Client: The target is a killing trait domain-containing protein from Pseudomonadota: MADNTNTNAAIADMKREIAELSGLSLATGVILTQLLQKIASREMNPQASATTIVNNARAAIESFTSKAGSDPVMKARALDAVKQYEDQIRSVLRD

The starting design is an 88-residue minibinder: SEEEKEELEEEAEEIIERLIRDLFLLAAIYKNSNLSEEERRIYSLVISSTFSILGRVLEILARLRGESPEEAVEEVEEIMEAIEDLIN

A model of the two together, with the target as the first chain:
């Protein structure tokens, strides 16, 4: 019972830090989208430009996760995150 | 509780996945675009900031898994090397 207080304090601290880092990571994603949209819009075909960039990123992630011996679940989730991002950026570039 | 630790671990993994996605996308833009010197500076700052966030999340994940802090350092270094290879 007494040790529960120290464990709860440590979990509460980590929960607070994770919440902060989650917000920062979302802000990074917003910044990235703005940067990609700006760069792609300079091209004659913004959709094709964005697709090329996303495909290069996906290929690099596949190579990294294969060589590093990474957690298979993290690999699958990272690739899913890129796929979802591709759909998002294509929507933004349509208008 | 053990349930709380598992939930935090899942949240950390989700953040890490997004940050890895963002890093490789940033690097792909940096490599494959005609960026001005000002733009290159901005991208470098965003990449550096993103690595800082990633390192903090990986540290928390290591603590949740009962792993040494060295595991988080090694993972950051592996991702950084992959990013540098993509850029160069």
């Amino acid at each position: 019972m007494a040790d529960n207080t120290n464990t709860n304090a440590a979990i509460a601290d980590m929960k607070r830090e994770i919440a902060e880092l989650s917000g920062l990571s979302l802000a990074t994603g917003v910044i990235l989208t703005q940067l990609l949209q700006k760069i792609a819009s300079r091209e004659m075909n913004p959709q094709a430009s964005a697709t090329t960039i996303v495909n290069n990123a996906r290929a690099a992630i596949e190579s990294f996760t294969s060589k590093a011996g990474s957690d298979p679940v993290m690999k699958a989730r990272a690739l899913d995150a890129v796929k979802q991002y591709e759909d998002q950026i294509r929507s933004v570039l349509r208008d | 509780s053990e349930e709380e630790k598992e939930e935090l671990e899942e949240e950390a993994e989700e953040i890490i996945e997004r940050l890895i996605r963002d890093l490789f996308l940033l690097a792909a833009i940096y490599k494959n675009s005609n960026l001005s010197e000002e733009e290159r500076r901005i991208y470098s700052l965003v990449i550096s900031s993103t690595f800082s966030i990633l390192g903090r999340v990986l540290e928390i994940l290591a603590r949740l898994r009962g792993e040494s802090p060295e595991e988080a350092v090694e993972e950051v270094e592996e991702i950084m090397e992959a990013i540098e290879d993509l850029i160069n």

What is the site like?

Consultant: It is helical, with a hydrophobic face including the target's Met14, Leu21, Leu32, Ile53 and Phe64, flanked by charges such as Lys38, Arg42 and Arg77. Every structure and binding verdict here comes from computation, not experiment.

Client: For the first round, does Ile29Val+Thr50His do anything to binding?

Consultant: Yes, it is predicted to weaken it. Binder Ile29 touches the target's Leu36 and Ile53; the shorter valine reaches only Ile53. His50 adds a hydrogen bond to target Thr28, apparently without compensating. The starting design remains the running best.

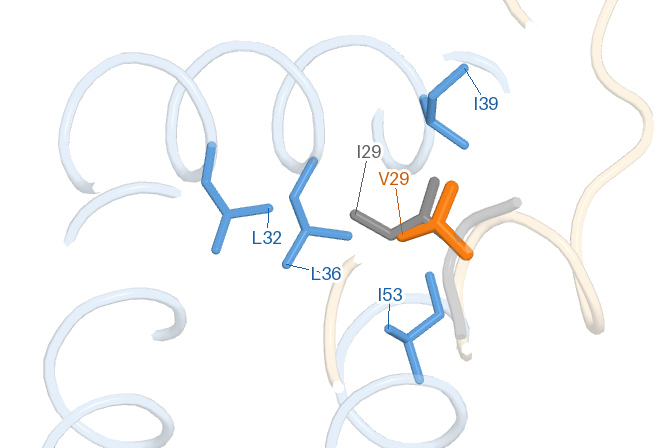
Ile29Val near target Leu36 and Ile53, with the old side chain gray, the new one orange and target residues blue. Each close-up shows one of several predicted models, with close polar atoms joined by dashes; some don't hold up in repeat predictions, and the text doesn't count them.

Client: Is Leu26Ile an upgrade?

Consultant: No, a predicted downgrade. Both side chains meet target Leu32, but contacts with target Ala57 and Ile31 disappear elsewhere. Branching closer to the backbone may disturb the fit.

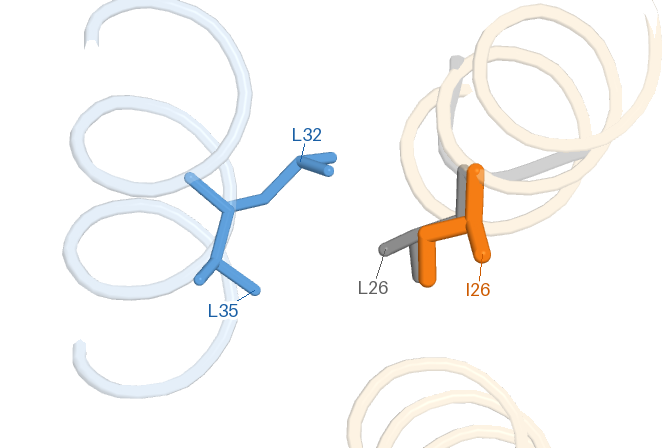
Leu26Ile beside target Leu32 and Leu35.

Client: Briefly: Asp22Phe+Ile29Trp and binding?

Consultant: Severely impaired, in the prediction. The original residues lie against the target's Leu32, Leu36 and Ile53. With two large aromatics there, no reliable bound arrangement emerges. Crowding is plausible, but either could be responsible.

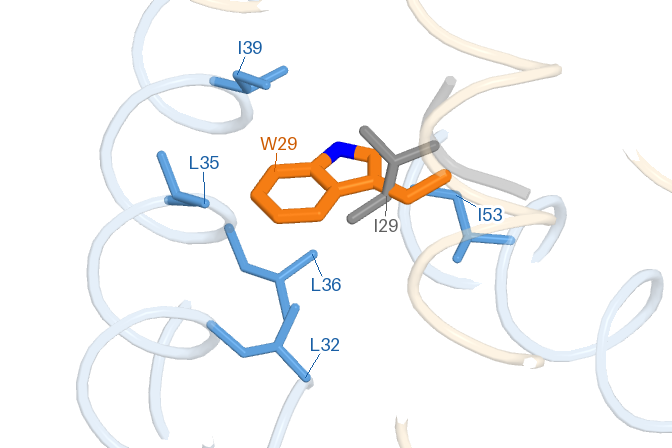
Ile29Trp with target Leu32, Leu36 and Ile53.

Client: Predict the consequence of Glu37Arg for target engagement.

Consultant: Probably stronger engagement, so this becomes the running best. Neither residue touches the target consistently, which suggests an indirect effect. Nearby, binder Ser33 now meets target Ile39, and binder Glu39 gains a salt bridge to target Lys38.

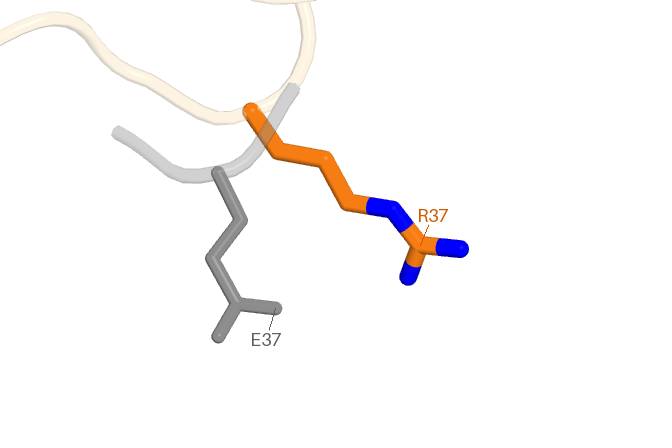
Glu37Arg, with no target residue close enough to draw.

Client: Would the Leu25Ile variant bind less well than the running best?

Consultant: Yes, less well, as modelled. Binder Leu25 nestles among the target's Leu32, Val54, Ala57 and Tyr85. Isoleucine keeps the rest but misses Val54, perhaps filling the pocket less deeply.

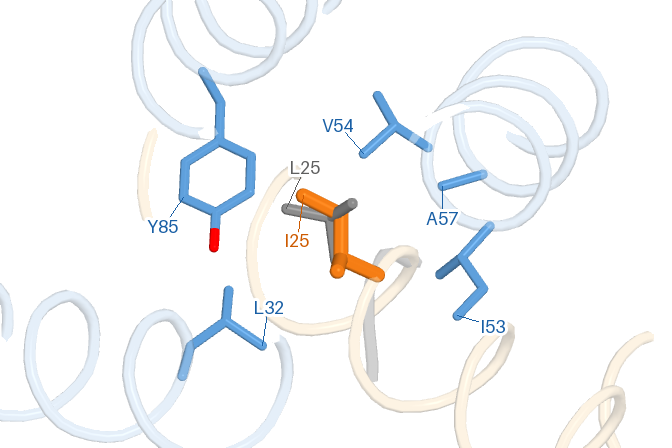
Leu25Ile among target Leu32, Val54, Ala57 and Tyr85.

Client: Does Glu17Ala+Asp22Ala change binding at all?

Consultant: Yes, computed binding weakens. Binder Ala17 gives up a salt bridge to target Arg77, though it still touches that residue and adds Ala78. Ala22 only grazes target Leu32, where aspartate rested. This round cannot separate their effects.

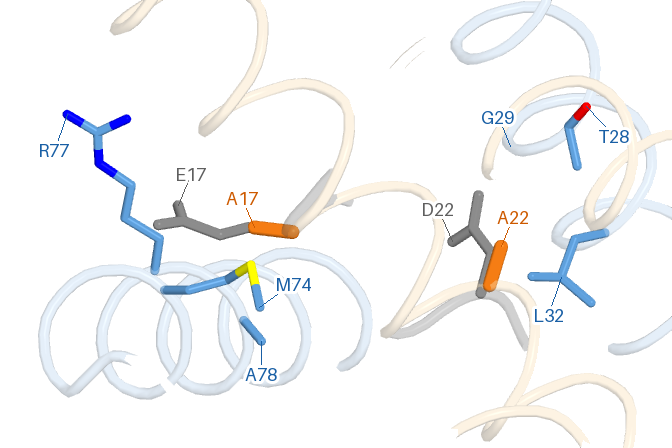
Glu17Ala+Asp22Ala near target Leu32, Arg77 and Ala78.

Client: Is Ile15Ala+Ile53Thr an upgrade?

Consultant: No, a large predicted downgrade. Binder position 15 nearly loses touch with target Ser22. Binder Ile53 covers the target's Leu21, Leu24 and Ser25, whereas threonine retains only Leu21. Both substitutions probably leave less hydrophobic surface buried.

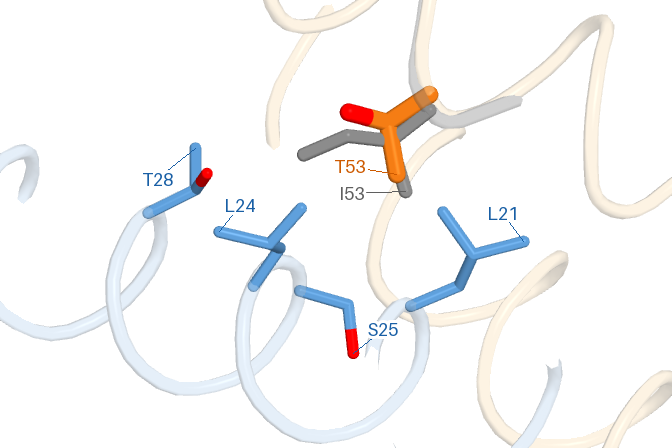
Ile53Thr facing target Leu21, Leu24 and Ser25.

Client: Briefly: Glu17Asp+Ile60Val and binding?

Consultant: The prediction is impaired binding. Binder Asp17 preserves the salt bridge to target Arg77, and Val60 still meets the target's Met14, Glu17 and Ile18. Binder Glu10 loses its own bridge to Arg77, but the contacts offer no firm explanation.

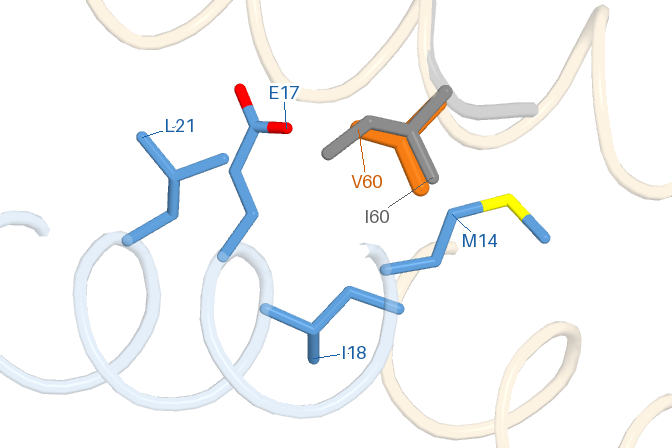
Ile60Val beside target Met14, Glu17 and Ile18.

Client: What would Glu13Gln+Arg63Glu do to target engagement?

Consultant: Probably no change, so the running best stands. Binder Gln13 forfeits a salt bridge to target Arg77, suggesting that bridge is dispensable. Position 63 leans on target Met14 with either charge, presumably through the side chain's carbon stem.

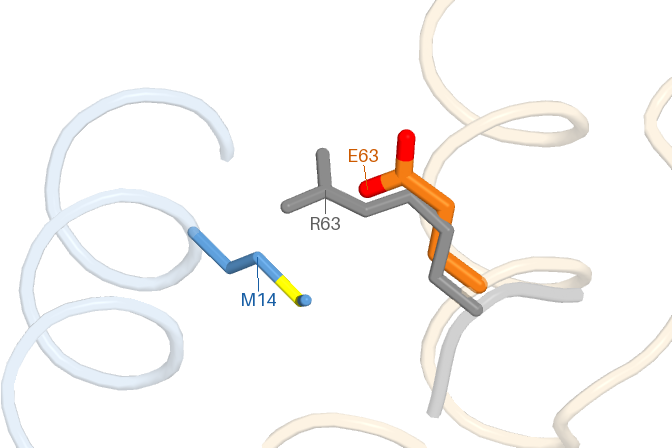
Arg63Glu next to target Met14.

Client: Would Asn32Asp+Ile53Met bind less well than the running best?

Consultant: Yes, much less well, by prediction. Binder Asn32 hydrogen-bonds to target Asn56; aspartate, which can accept such bonds but not donate them, loses the link. Met53 keeps the target's Leu21 and Leu24 but drops Ser25. Either change could matter.

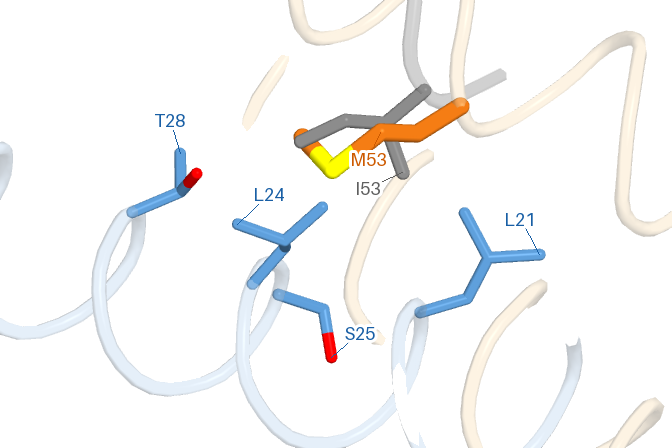
Ile53Met facing target Leu21, Leu24 and Ser25.

Client: Does Ile60Ala do anything to binding?

Consultant: Yes, it weakens modelled binding. Binder Ile60 spans the target's Met14, Glu17 and Ile18, while alanine just brushes Met14. A lone methyl group seems too small to cover this patch.

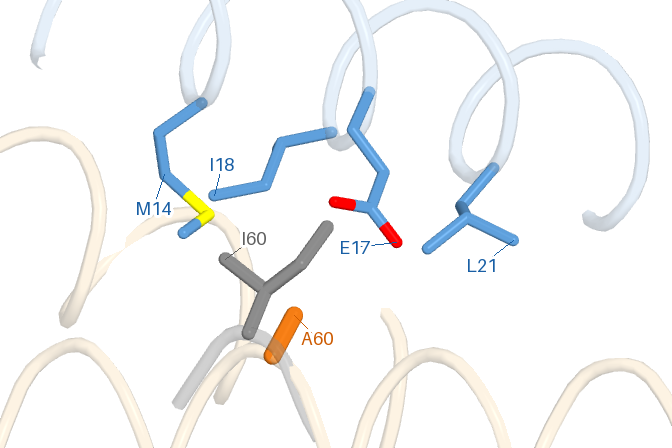
Ile60Ala beside target Met14, Glu17 and Ile18.

Client: Is Arg21Ala+Leu25Ile an upgrade?

Consultant: No, more of a predicted sidegrade, and it isn't kept. Binder Ala21 retains target Ala81 but releases Val82 and Tyr85, and Ile25 again misses Val54. Binder Asp22 now hydrogen-bonds to Tyr85, which may offset the cost of Leu25Ile seen earlier.

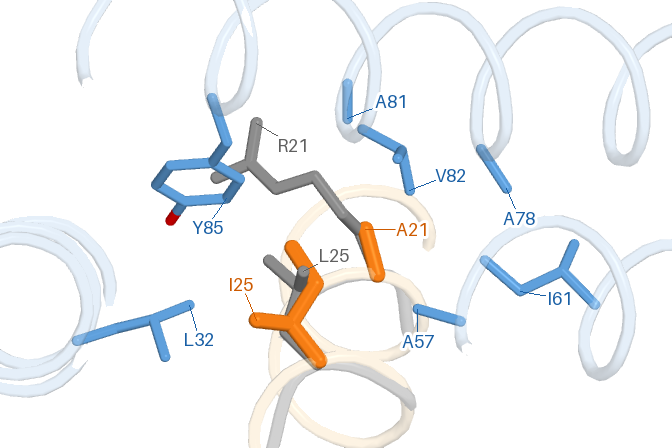
Arg21Ala+Leu25Ile near target Leu32, Ala81, Val82 and Tyr85.

Client: Briefly: Ala28Phe+Glu39Arg and binding?

Consultant: Predicted binding suffers badly. Binder Glu39 forms salt bridges with the target's Lys38 and Arg42; arginine puts a positive charge beside both. Phe28 keeps target Ile53 and Asn56 but loses Ala57, and binder Asn32's hydrogen bond disappears. Repulsion and crowding may both contribute.

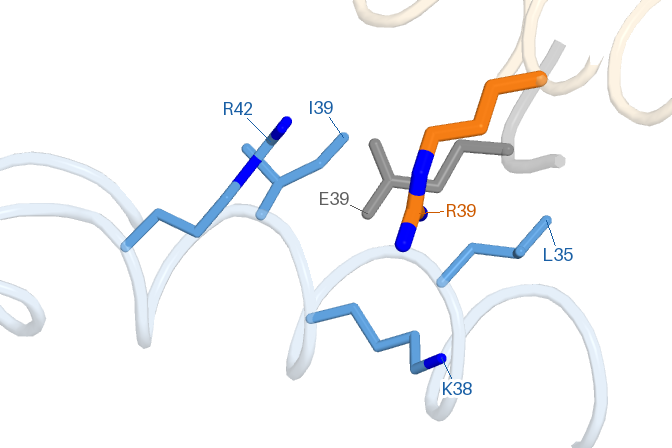
Glu39Arg near target Lys38 and Arg42.

Client: Predict the consequence of Ser49His for target engagement.

Consultant: Probably weaker engagement. Serine and histidine alike hardly reach target Thr28, so the ring adds little contact. Packing shifts elsewhere, but the cause is unclear.

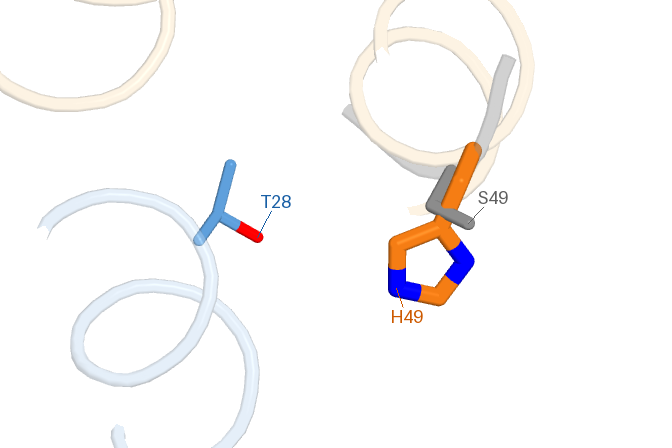
Ser49His near target Thr28.

Client: Would Glu17Ala+Leu25Ile bind less well than the running best?

Consultant: No, it is expected to bind better, and it becomes the running best. Binder Ala17 sits against the target's Arg77 and Ala78, while binder Glu14 picks up a salt bridge to Arg77 and Glu13 settles against target Met74. Ile25 still misses Val54. Since Leu25Ile alone fared worse, Ala17 may help by letting its neighbours rearrange. It appears only in pairs, however, and the pair with Asp22Ala lost ground.

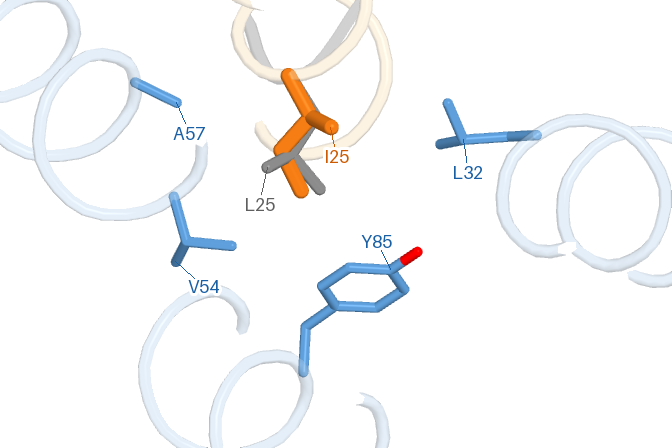
Leu25Ile among target Leu32, Val54, Ala57 and Tyr85.

Client: Does Ile60Val do anything to binding at all?

Consultant: Not really, it is predicted to be neutral, so Ile60 stays. Valine keeps the target's Met14, Glu17 and Ile18, apparently supplying enough bulk where alanine did not. That hints that Glu17Asp caused the earlier paired loss, though the background now differs.

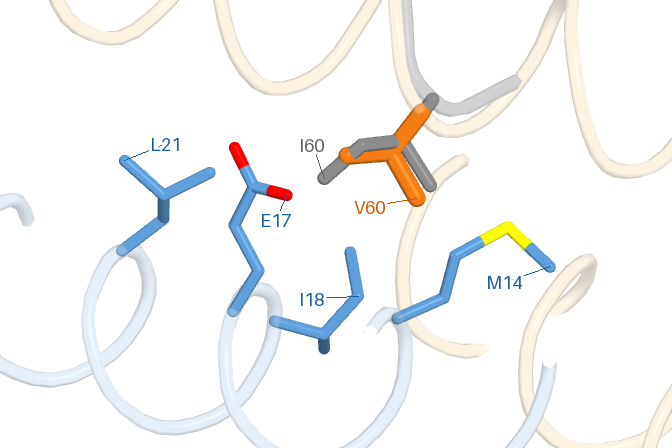
Ile60Val beside target Met14, Glu17 and Ile18.

Client: Which design is best overall?

Consultant: The one carrying Glu17Ala+Leu25Ile+Glu37Arg, whose predicted binding is far better than the start's, with a confidently modelled interface: SEEEKEELEEEAEEIIARLIRDLFILAAIYKNSNLSREERRIYSLVISSTFSILGRVLEILARLRGESPEEAVEEVEEIMEAIEDLIN

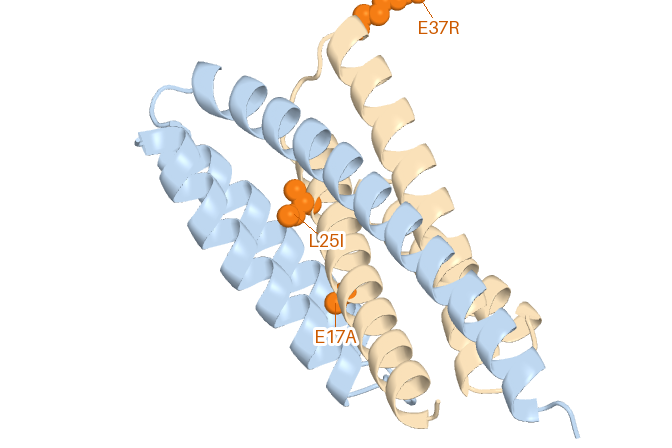
The final complex, target pale blue and binder pale orange, with side chains differing from the start as orange spheres.

Client: So what does this target want from a binder?

Consultant: The predictions favor aliphatic side chains fitted to its hydrophobic face: binder Leu26 on target Leu32, Ile29 on Leu36 and Ile53, binder Ile53 on Leu21 and Leu24, and isoleucine or valine at 60 on Met14 and Ile18. Binder Phe24, never varied, lies against target Ile61 and Phe64. Position 25 prefers leucine as a lone choice, though isoleucine works alongside Ala17.

At the edges, they favor binder Glu39 facing target Lys38 and Arg42, Asn32 bonding to target Asn56, and Arg37 for its apparently indirect benefit. Acidic residues near target Arg77 suit the site, though individual bridges seem replaceable.

They disfavor alanine at 60 and histidine at 49. On the weaker evidence of paired substitutions, avoid large aromatics at 22, 28 and 29, smaller side chains at 15, 22, 29 and 53, and a positive charge at 39.